Q: The target is small ribosomal subunit protein uS15 from Chloroflexota: MNQFKVNKKEVKEVFKKHDKDTGSVEFQISQLTNRITVLTDHLRSNPKDNSSKHGMLKLVGKRSRFLSYLRKSNLSIYEGMLTSLGIRR

The starting binder is: DDDDLEELLNEFIDEVDEYEDGENISSEAIEVLVDTLDALEVLMESSDGDDPERQKEMIKKTISAIKKLIKKFPKYKSLFEKRLKAFEKKLQ

In silico complex, binder last:
Amino acid sequence: MNQFKVNKKEVKEVFKKHDKDTGSVEFQISQLTNRITVLTDHLRSNPKDNSSKHGMLKLVGKRSRFLSYLRKSNLSIYEGMLTSLGIRR
Amino acid sequence: DDDDLEELLNEFIDEVDEYEDGENISSEAIEVLVDTLDALEVLMESSDGDDPERQKEMIKKTISAIKKLIKKFPKYKSLFEKRLKAFEKKLQ
């Protein structure tokens, strides 16, 4: 019964449209995770590819900082995003 | 390169230190922490060879952070112990 813990968009439909459009937050975390997985597998097979290494370093750091920020500022949204990442397995 | 990797590791260590012992944490958040450890392992492997003493120090820091995670989240001990053993083996 908790698959849509973060679909409260009907509550905010009035006019928060320019305030904090976080509709892409879950998408960005999901995109970062997919890219990190691809680069991890690639780097295991190609450990000398410094370009992929630098890209992976940036993506992992970005995801970690983003999740840390959301954990501190809005635990409810953070928990919903983690559930979405787990469902995507 | 090695500077960016060490910065990433230090940020991870700071995040681990911010969790309180026994803090409620979702299994999904644990998966992100474990995924980050797996990424650090691969990144350290790809940086190998230029400064082995610096690499050993980063591995020791990572081992220390994993031990803190086991203390803070004993329910997930087996997940973190798998990574702990992998990093300890690299130190041999």

Every structure and outcome here is a computed prediction, with nothing measured in a lab.

True or false: Y19V, A29E and K77R together are predicted to cost the binder some binding.

A: True, a great deal, and no reliable complex emerges. In the starting binder, loop residue Tyr19 rests against target Arg71, Ala29 grazes target Tyr78 and Leu82, and Lys77 has no lasting contact. Losing the ring or putting a charge beside those greasy residues could hurt, but the effects cannot be separated.

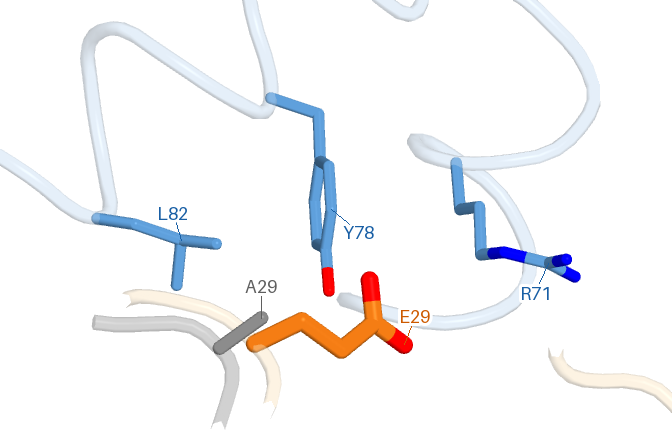
A29E laid onto the earlier pose near target Arg71, Tyr78 and Leu82, with the old side chain gray, the new one orange and target residues blue. Here and below, any dashes link polar atoms that lie close in one sampled model; the text counts only contacts that most of the models share.

Q: Does predicted binding rise after L5R and V42I?

A: No, it falls. In the binder's first helix, Arg5 touches target Leu57 as Leu5 does, but brings a charge to a hydrophobic partner, a plausible cost. In the second helix, Val42 meets target Leu43 and Arg44, while the larger Ile42 meets Thr40, Leu43 and Met56.

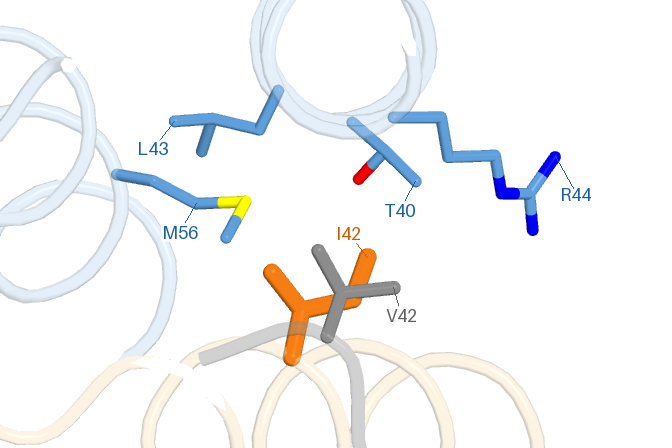
V42I with target Thr40, Leu43, Arg44 and Met56.

Q: Should the variant with E28D and L43V be considered a downgrade from the best design so far?

A: Yes, a large predicted downgrade, with no dependable placement on the target. Both mutations shorten side chains in the binder's second helix, where Glu28 lies against target Leu82 and Thr83, and Leu43 against target Lys53, Met56 and Leu57. Valine may be too short to fill that patch.

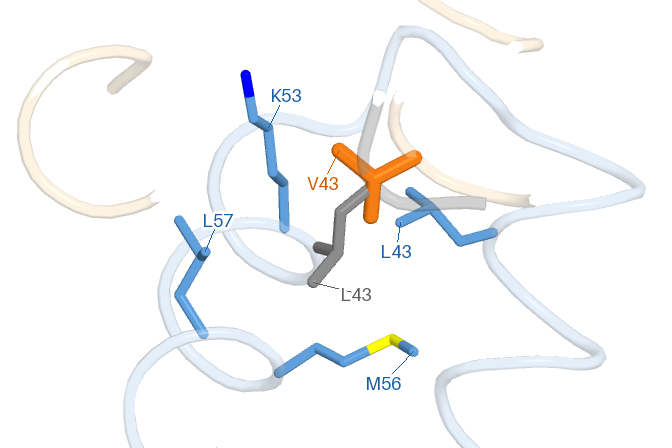
L43V laid onto the earlier pose near target Leu43, Lys53, Met56 and Leu57.

Q: Do D1S and E31D leave predicted binding unchanged?

A: No, it goes up, and this becomes the best design so far. At the binder's tip, Asp1 only brushes target Lys53, His54 and Leu57, whereas Ser1 forms a backbone hydrogen bond with His54. In the second helix, Glu31 hardly reaches target Gly86, whereas Asp31 settles against target Arg89 in a salt bridge. Either new link could explain the gain.

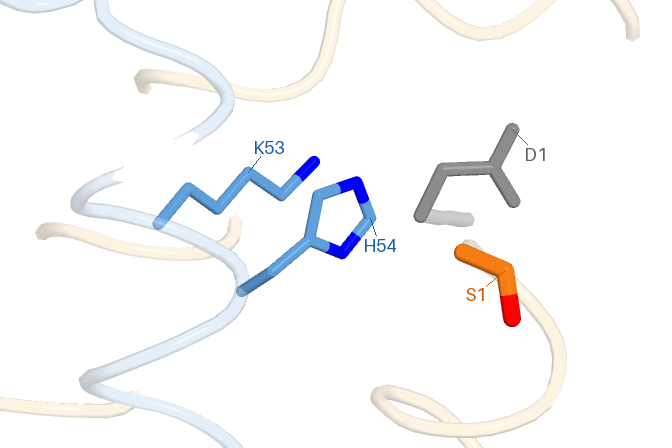
D1S with target Lys53 and His54.

Q: Is the binder predicted to be worse after Y19D, T36L and L79G than the best design so far?

A: Yes, much worse, and its position becomes uncertain. The binder again gives up the Tyr19 ring beside target Arg71. Its Thr36 lightly touches target Val60, Arg63 and Ser64, where leucine might crowd the interface. Its Leu79 skims target Arg89, and glycine there might loosen the fourth helix.

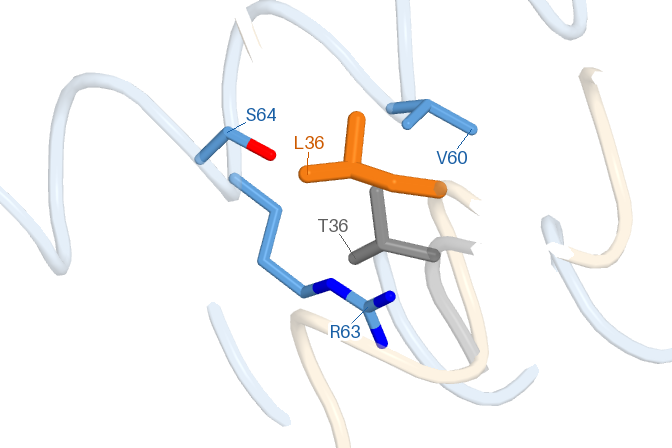
T36L laid onto the earlier pose near target Val60, Arg63 and Ser64.

Q: Claim: the variant with V32N and V42T and the best design so far are expected to bind about equally. True or false?

A: False; the variant is predicted to bind far worse, with no trustworthy pose. The binder's Val32 sits against target Leu67, and its Val42 against target Leu43 and Arg44. Both replacements are polar and similar in size to valine, suggesting that at least one site needs a nonpolar surface.

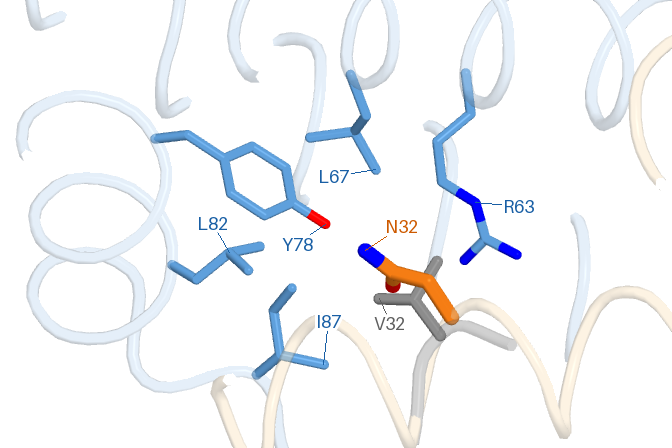
V32N laid onto the earlier pose near target Arg63, Leu67, Tyr78, Leu82 and Ile87.

Q: True or false: S1F and E18Y would cost the binder some predicted binding.

A: True, some is lost. The binder's Phe1 lies across target Lys53, His54 and Leu57 but lacks the hydrogen bond of Ser1. In the first helix, Tyr18 leans on target Arg71, replacing the salt bridges from Glu18 to Arg71 and Lys72. The pose shifts, bringing binder Asp4 against target Leu57. The added packing apparently does not repay the lost polar links.

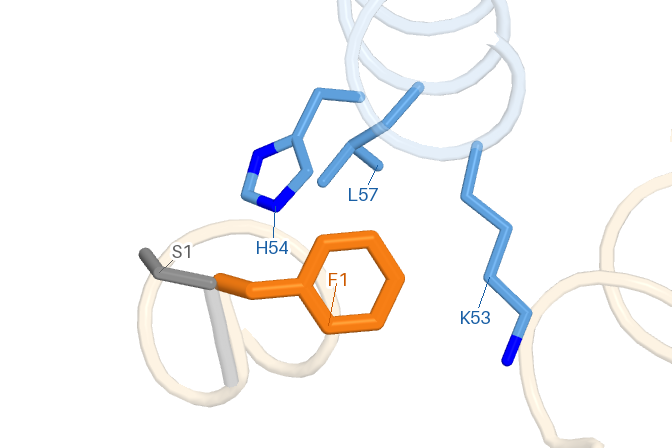
S1F with target Lys53, His54 and Leu57.

Q: Does predicted binding rise after E11F, Y19W and A29G?

A: No, it falls. In the first helix, Phe11 covers target Ser64, Arg65 and Ser68 but forfeits the salt bridge from Glu11 to Arg65. The binder's Trp19 keeps the contact with target Arg71, its Gly29 loses a faint touch on target Tyr78, and its Glu15 gains a hydrogen bond to target Ser68. The lost charge pair is one possible cause, as is glycine weakening the helix.

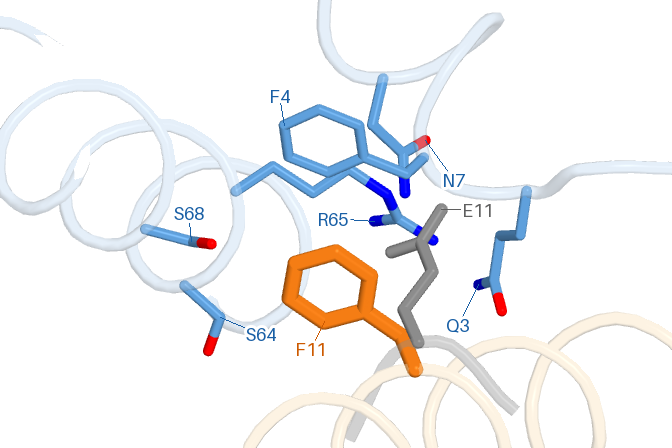
E11F with target Phe4, Ser64, Arg65 and Ser68.

Q: Should the variant with D4N and L43F count as a downgrade from the best design so far?

A: Yes, a steep predicted downgrade, leaving no credible complex. The binder's Asp4 only grazes target Leu57, while its Leu43 nestles against target Lys53, Met56 and Leu57. With both valine and phenylalanine appearing in heavy losses, this site may need leucine's shape, though neither mutation comes alone.

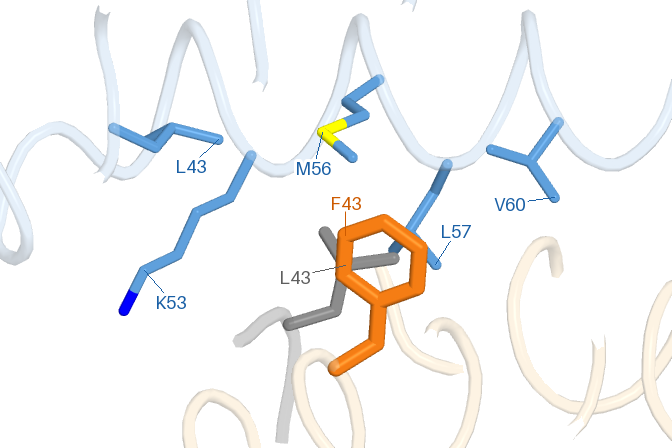
L43F laid onto the earlier pose near target Lys53, Met56, Leu57 and Val60.

Q: Do S1L, L8M and S47Q leave predicted binding unchanged?

A: No, it goes down sharply. The binder's Leu1 trades the hydrogen bond to target His54 for packing against Asn50, Lys53 and His54. In the first helix, Met8 reaches target Leu57 as well as Val60, the partner of Leu8. In a loop, Gln47 stays as marginal to target Lys53 as Ser47. These contacts do not explain so large a drop.

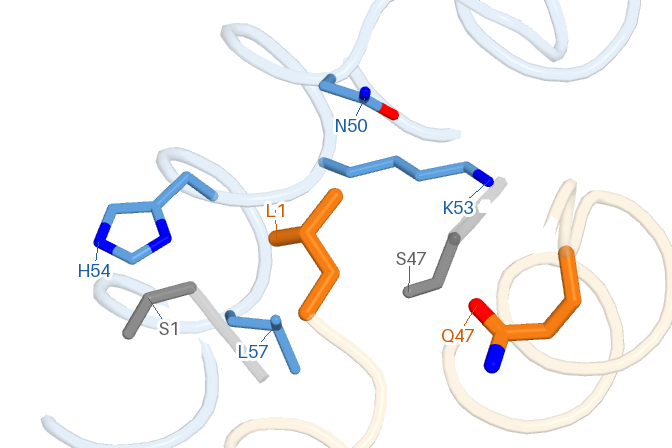
S1L and S47Q with target Asn50, Lys53, His54 and Leu57.

Q: Is the binder predicted to be worse after D4E, E28G and A39L than the best design so far?

A: No, it is predicted to bind better, and all three mutations are carried forward. In the second helix, Ala39 scarcely reaches target Met56 and Val60, while Leu39 fits against both and Ile36, plausibly filling a hydrophobic gap. The binder's Glu4 hydrogen-bonds to target His54, a link the shorter Asp4 lacks. Its Gly28 keeps only a trace of the contact between Glu28 and target Leu82.

The pose also shifts. Binder Glu15 replaces Glu23 in a salt bridge with target Arg71, and Asp31 gains contact with target Arg88. Binder Val42 leaves target Leu43, and binder Leu43 leaves target Lys53.

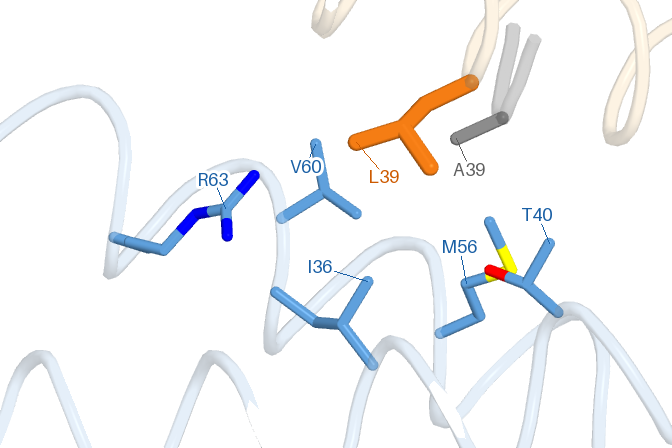
A39L with target Ile36, Thr40, Met56, Val60 and Arg63.

Q: Claim: the variant with G28H and R83E and the best design so far are expected to bind about equally. True or false?

A: True, they are predicted to be about equal, and neither mutation is kept. Unlike Gly28, the binder's His28 presses against target Glu79 and Leu82 and hydrogen-bonds to Thr83. In the fourth helix, Glu83 removes the like-charge pairing of Arg83 with target Arg88 but finds no lasting partner. Both look helpful, so the contacts leave the tie unexplained.

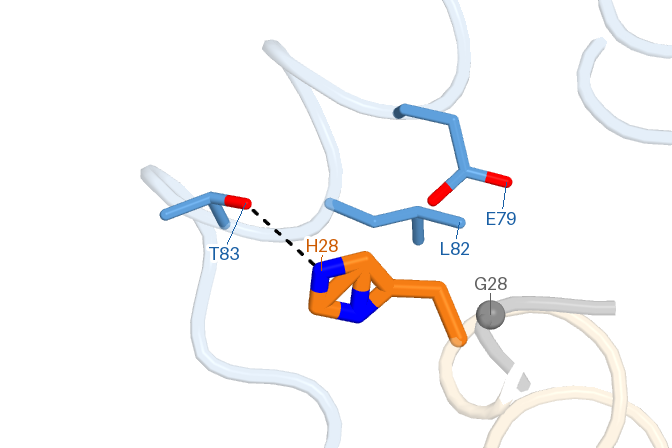
G28H with target Glu79, Leu82 and Thr83.

Q: True or false: E4Y and S47N would cost the binder some predicted binding.

A: True, a lot, and the complex is no longer reliably placed. The binder's Ser47 has no persistent target contact by now, while its Glu4 hydrogen-bonds to target His54. Replacing that glutamate with a bulky ring is the likelier cause, though asparagine could disturb the loop.

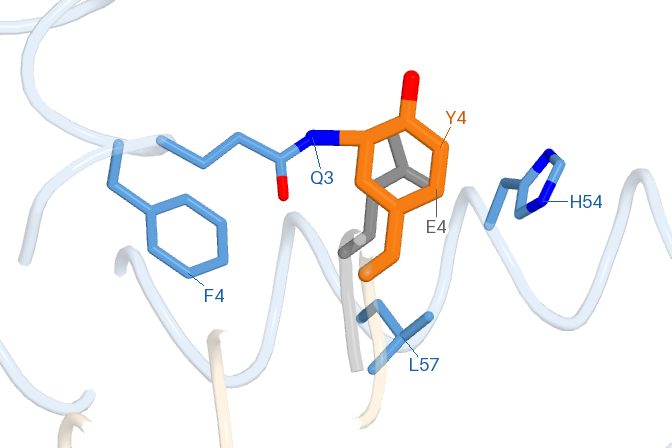
E4Y with target Gln3, Phe4, His54 and Leu57.

Q: Does predicted binding rise after L39A and S46A?

A: No, it falls. The binder's Ala39 keeps target Val60 but loses Ile36 and Met56. Further along the helix, Ala46 retains the contact of Ser46 with target Pro47 and adds target Leu43. Binder Val32 and Val42 regain target Leu67 and Leu43, respectively, while Glu15 loses its salt bridge to target Arg71. The decline supports a role for Leu39, although the second mutation prevents a clean test.

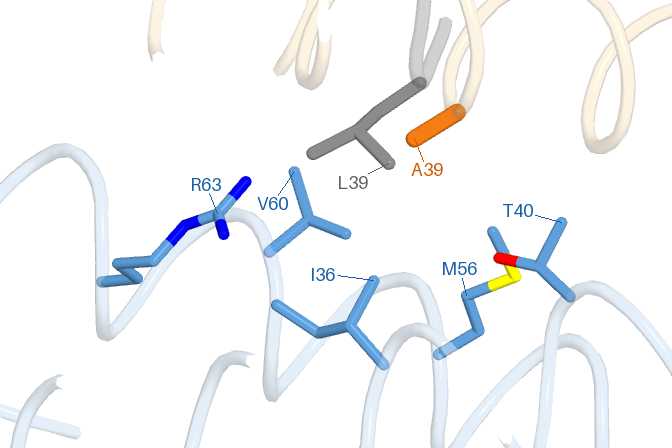
L39A with target Ile36, Thr40, Met56, Val60 and Arg63.

Q: Should the variant with D48N and R83M be considered a downgrade from the best design so far?

A: Yes, a major predicted downgrade, without a convincing pose. The binder's loop residue Asp48 just brushes target Asn50, and its Arg83 sits near the like charge of target Arg88. Neither contact accounts for the loss, though neutralizing Asp48 might weaken attraction to this positively charged target.

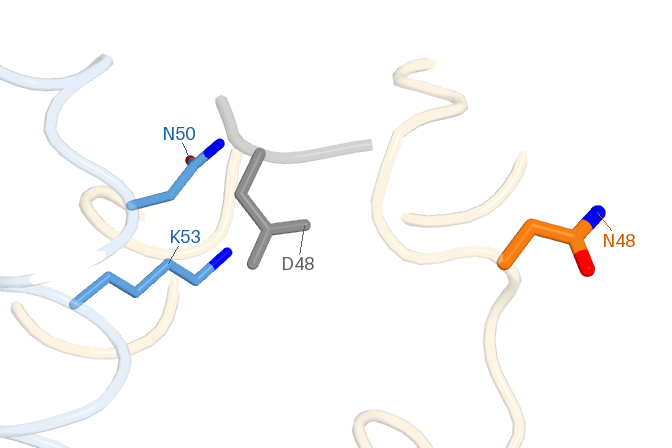
D48N laid onto the earlier pose near target Asn50 and Lys53.

Q: Do Q55E and L79K leave predicted binding unchanged?

A: No, it goes up, and both are kept. In the fourth helix, Leu79 has no lasting target contact in the best design so far, whereas Lys79 hydrogen-bonds to the backbone of target Arg89. That residue ends the chain, which may suit a positive partner. In the third helix, neither Gln55 nor Glu55 holds a contact, though the added negative charge could help from a distance.

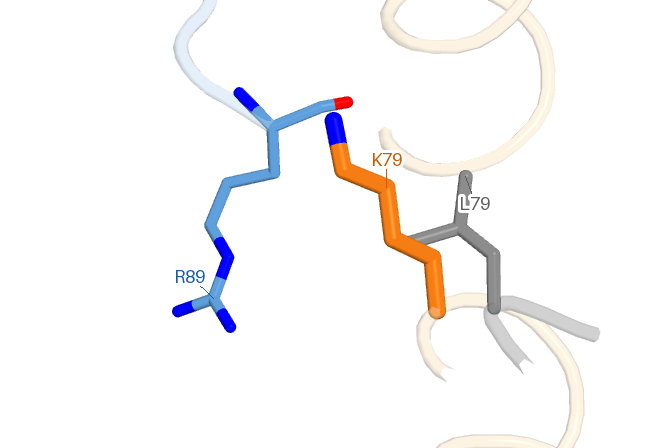
L79K with target Arg89.

Q: Which design is best overall?

A: That last variant, which carries D1S, D4E, E28G, E31D, A39L, Q55E and L79K. It has a confidently modelled interface and is predicted to bind far better than the start.

Its sequence is: SDDELEELLNEFIDEVDEYEDGENISSGAIDVLVDTLDLLEVLMESSDGDDPEREKEMIKKTISAIKKLIKKFPKYKSKFEKRLKAFEKKLQ

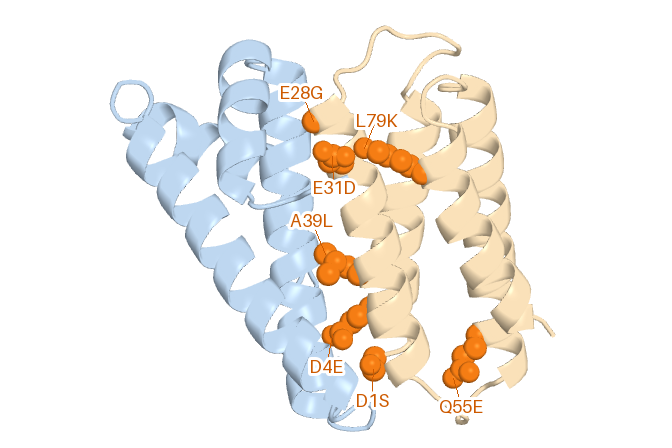
The whole final complex, with the target pale blue, the binder pale orange and side chains that differ from the start as orange spheres.

Q: What does this target want from a binder?

A: The predictions favor a hydrophobic center, with binder Leu5, Leu8, Leu39 and Leu43 covering target Ile36, Met56, Leu57 and Val60. Beside it, nonpolar Val32 meets target Leu82, Val42 meets target Thr40 and Arg44, and small Ala29 meets target Tyr78.

Around that center they favor acids facing the target's positive residues: Glu11 with Arg65, Glu15 with Arg71, Glu18 with Lys72, Asp35 with Arg63, and Asp31 beside Arg88 and Arg89. The binder's Tyr19 ring also rests on Arg71, while its Glu4 and Lys79 hydrogen-bond to target His54 and the backbone of Arg89, respectively.

Since the mutations all come in groups, the warnings are inferences. The predictions discourage polar replacements for the binder's Leu5, Val32 and Val42, shrinking Leu39, resizing Leu43, removing the ring at position 19, large hydrophobic residues at position 1, and aromatic rings in place of Glu4, Glu11 or Glu18.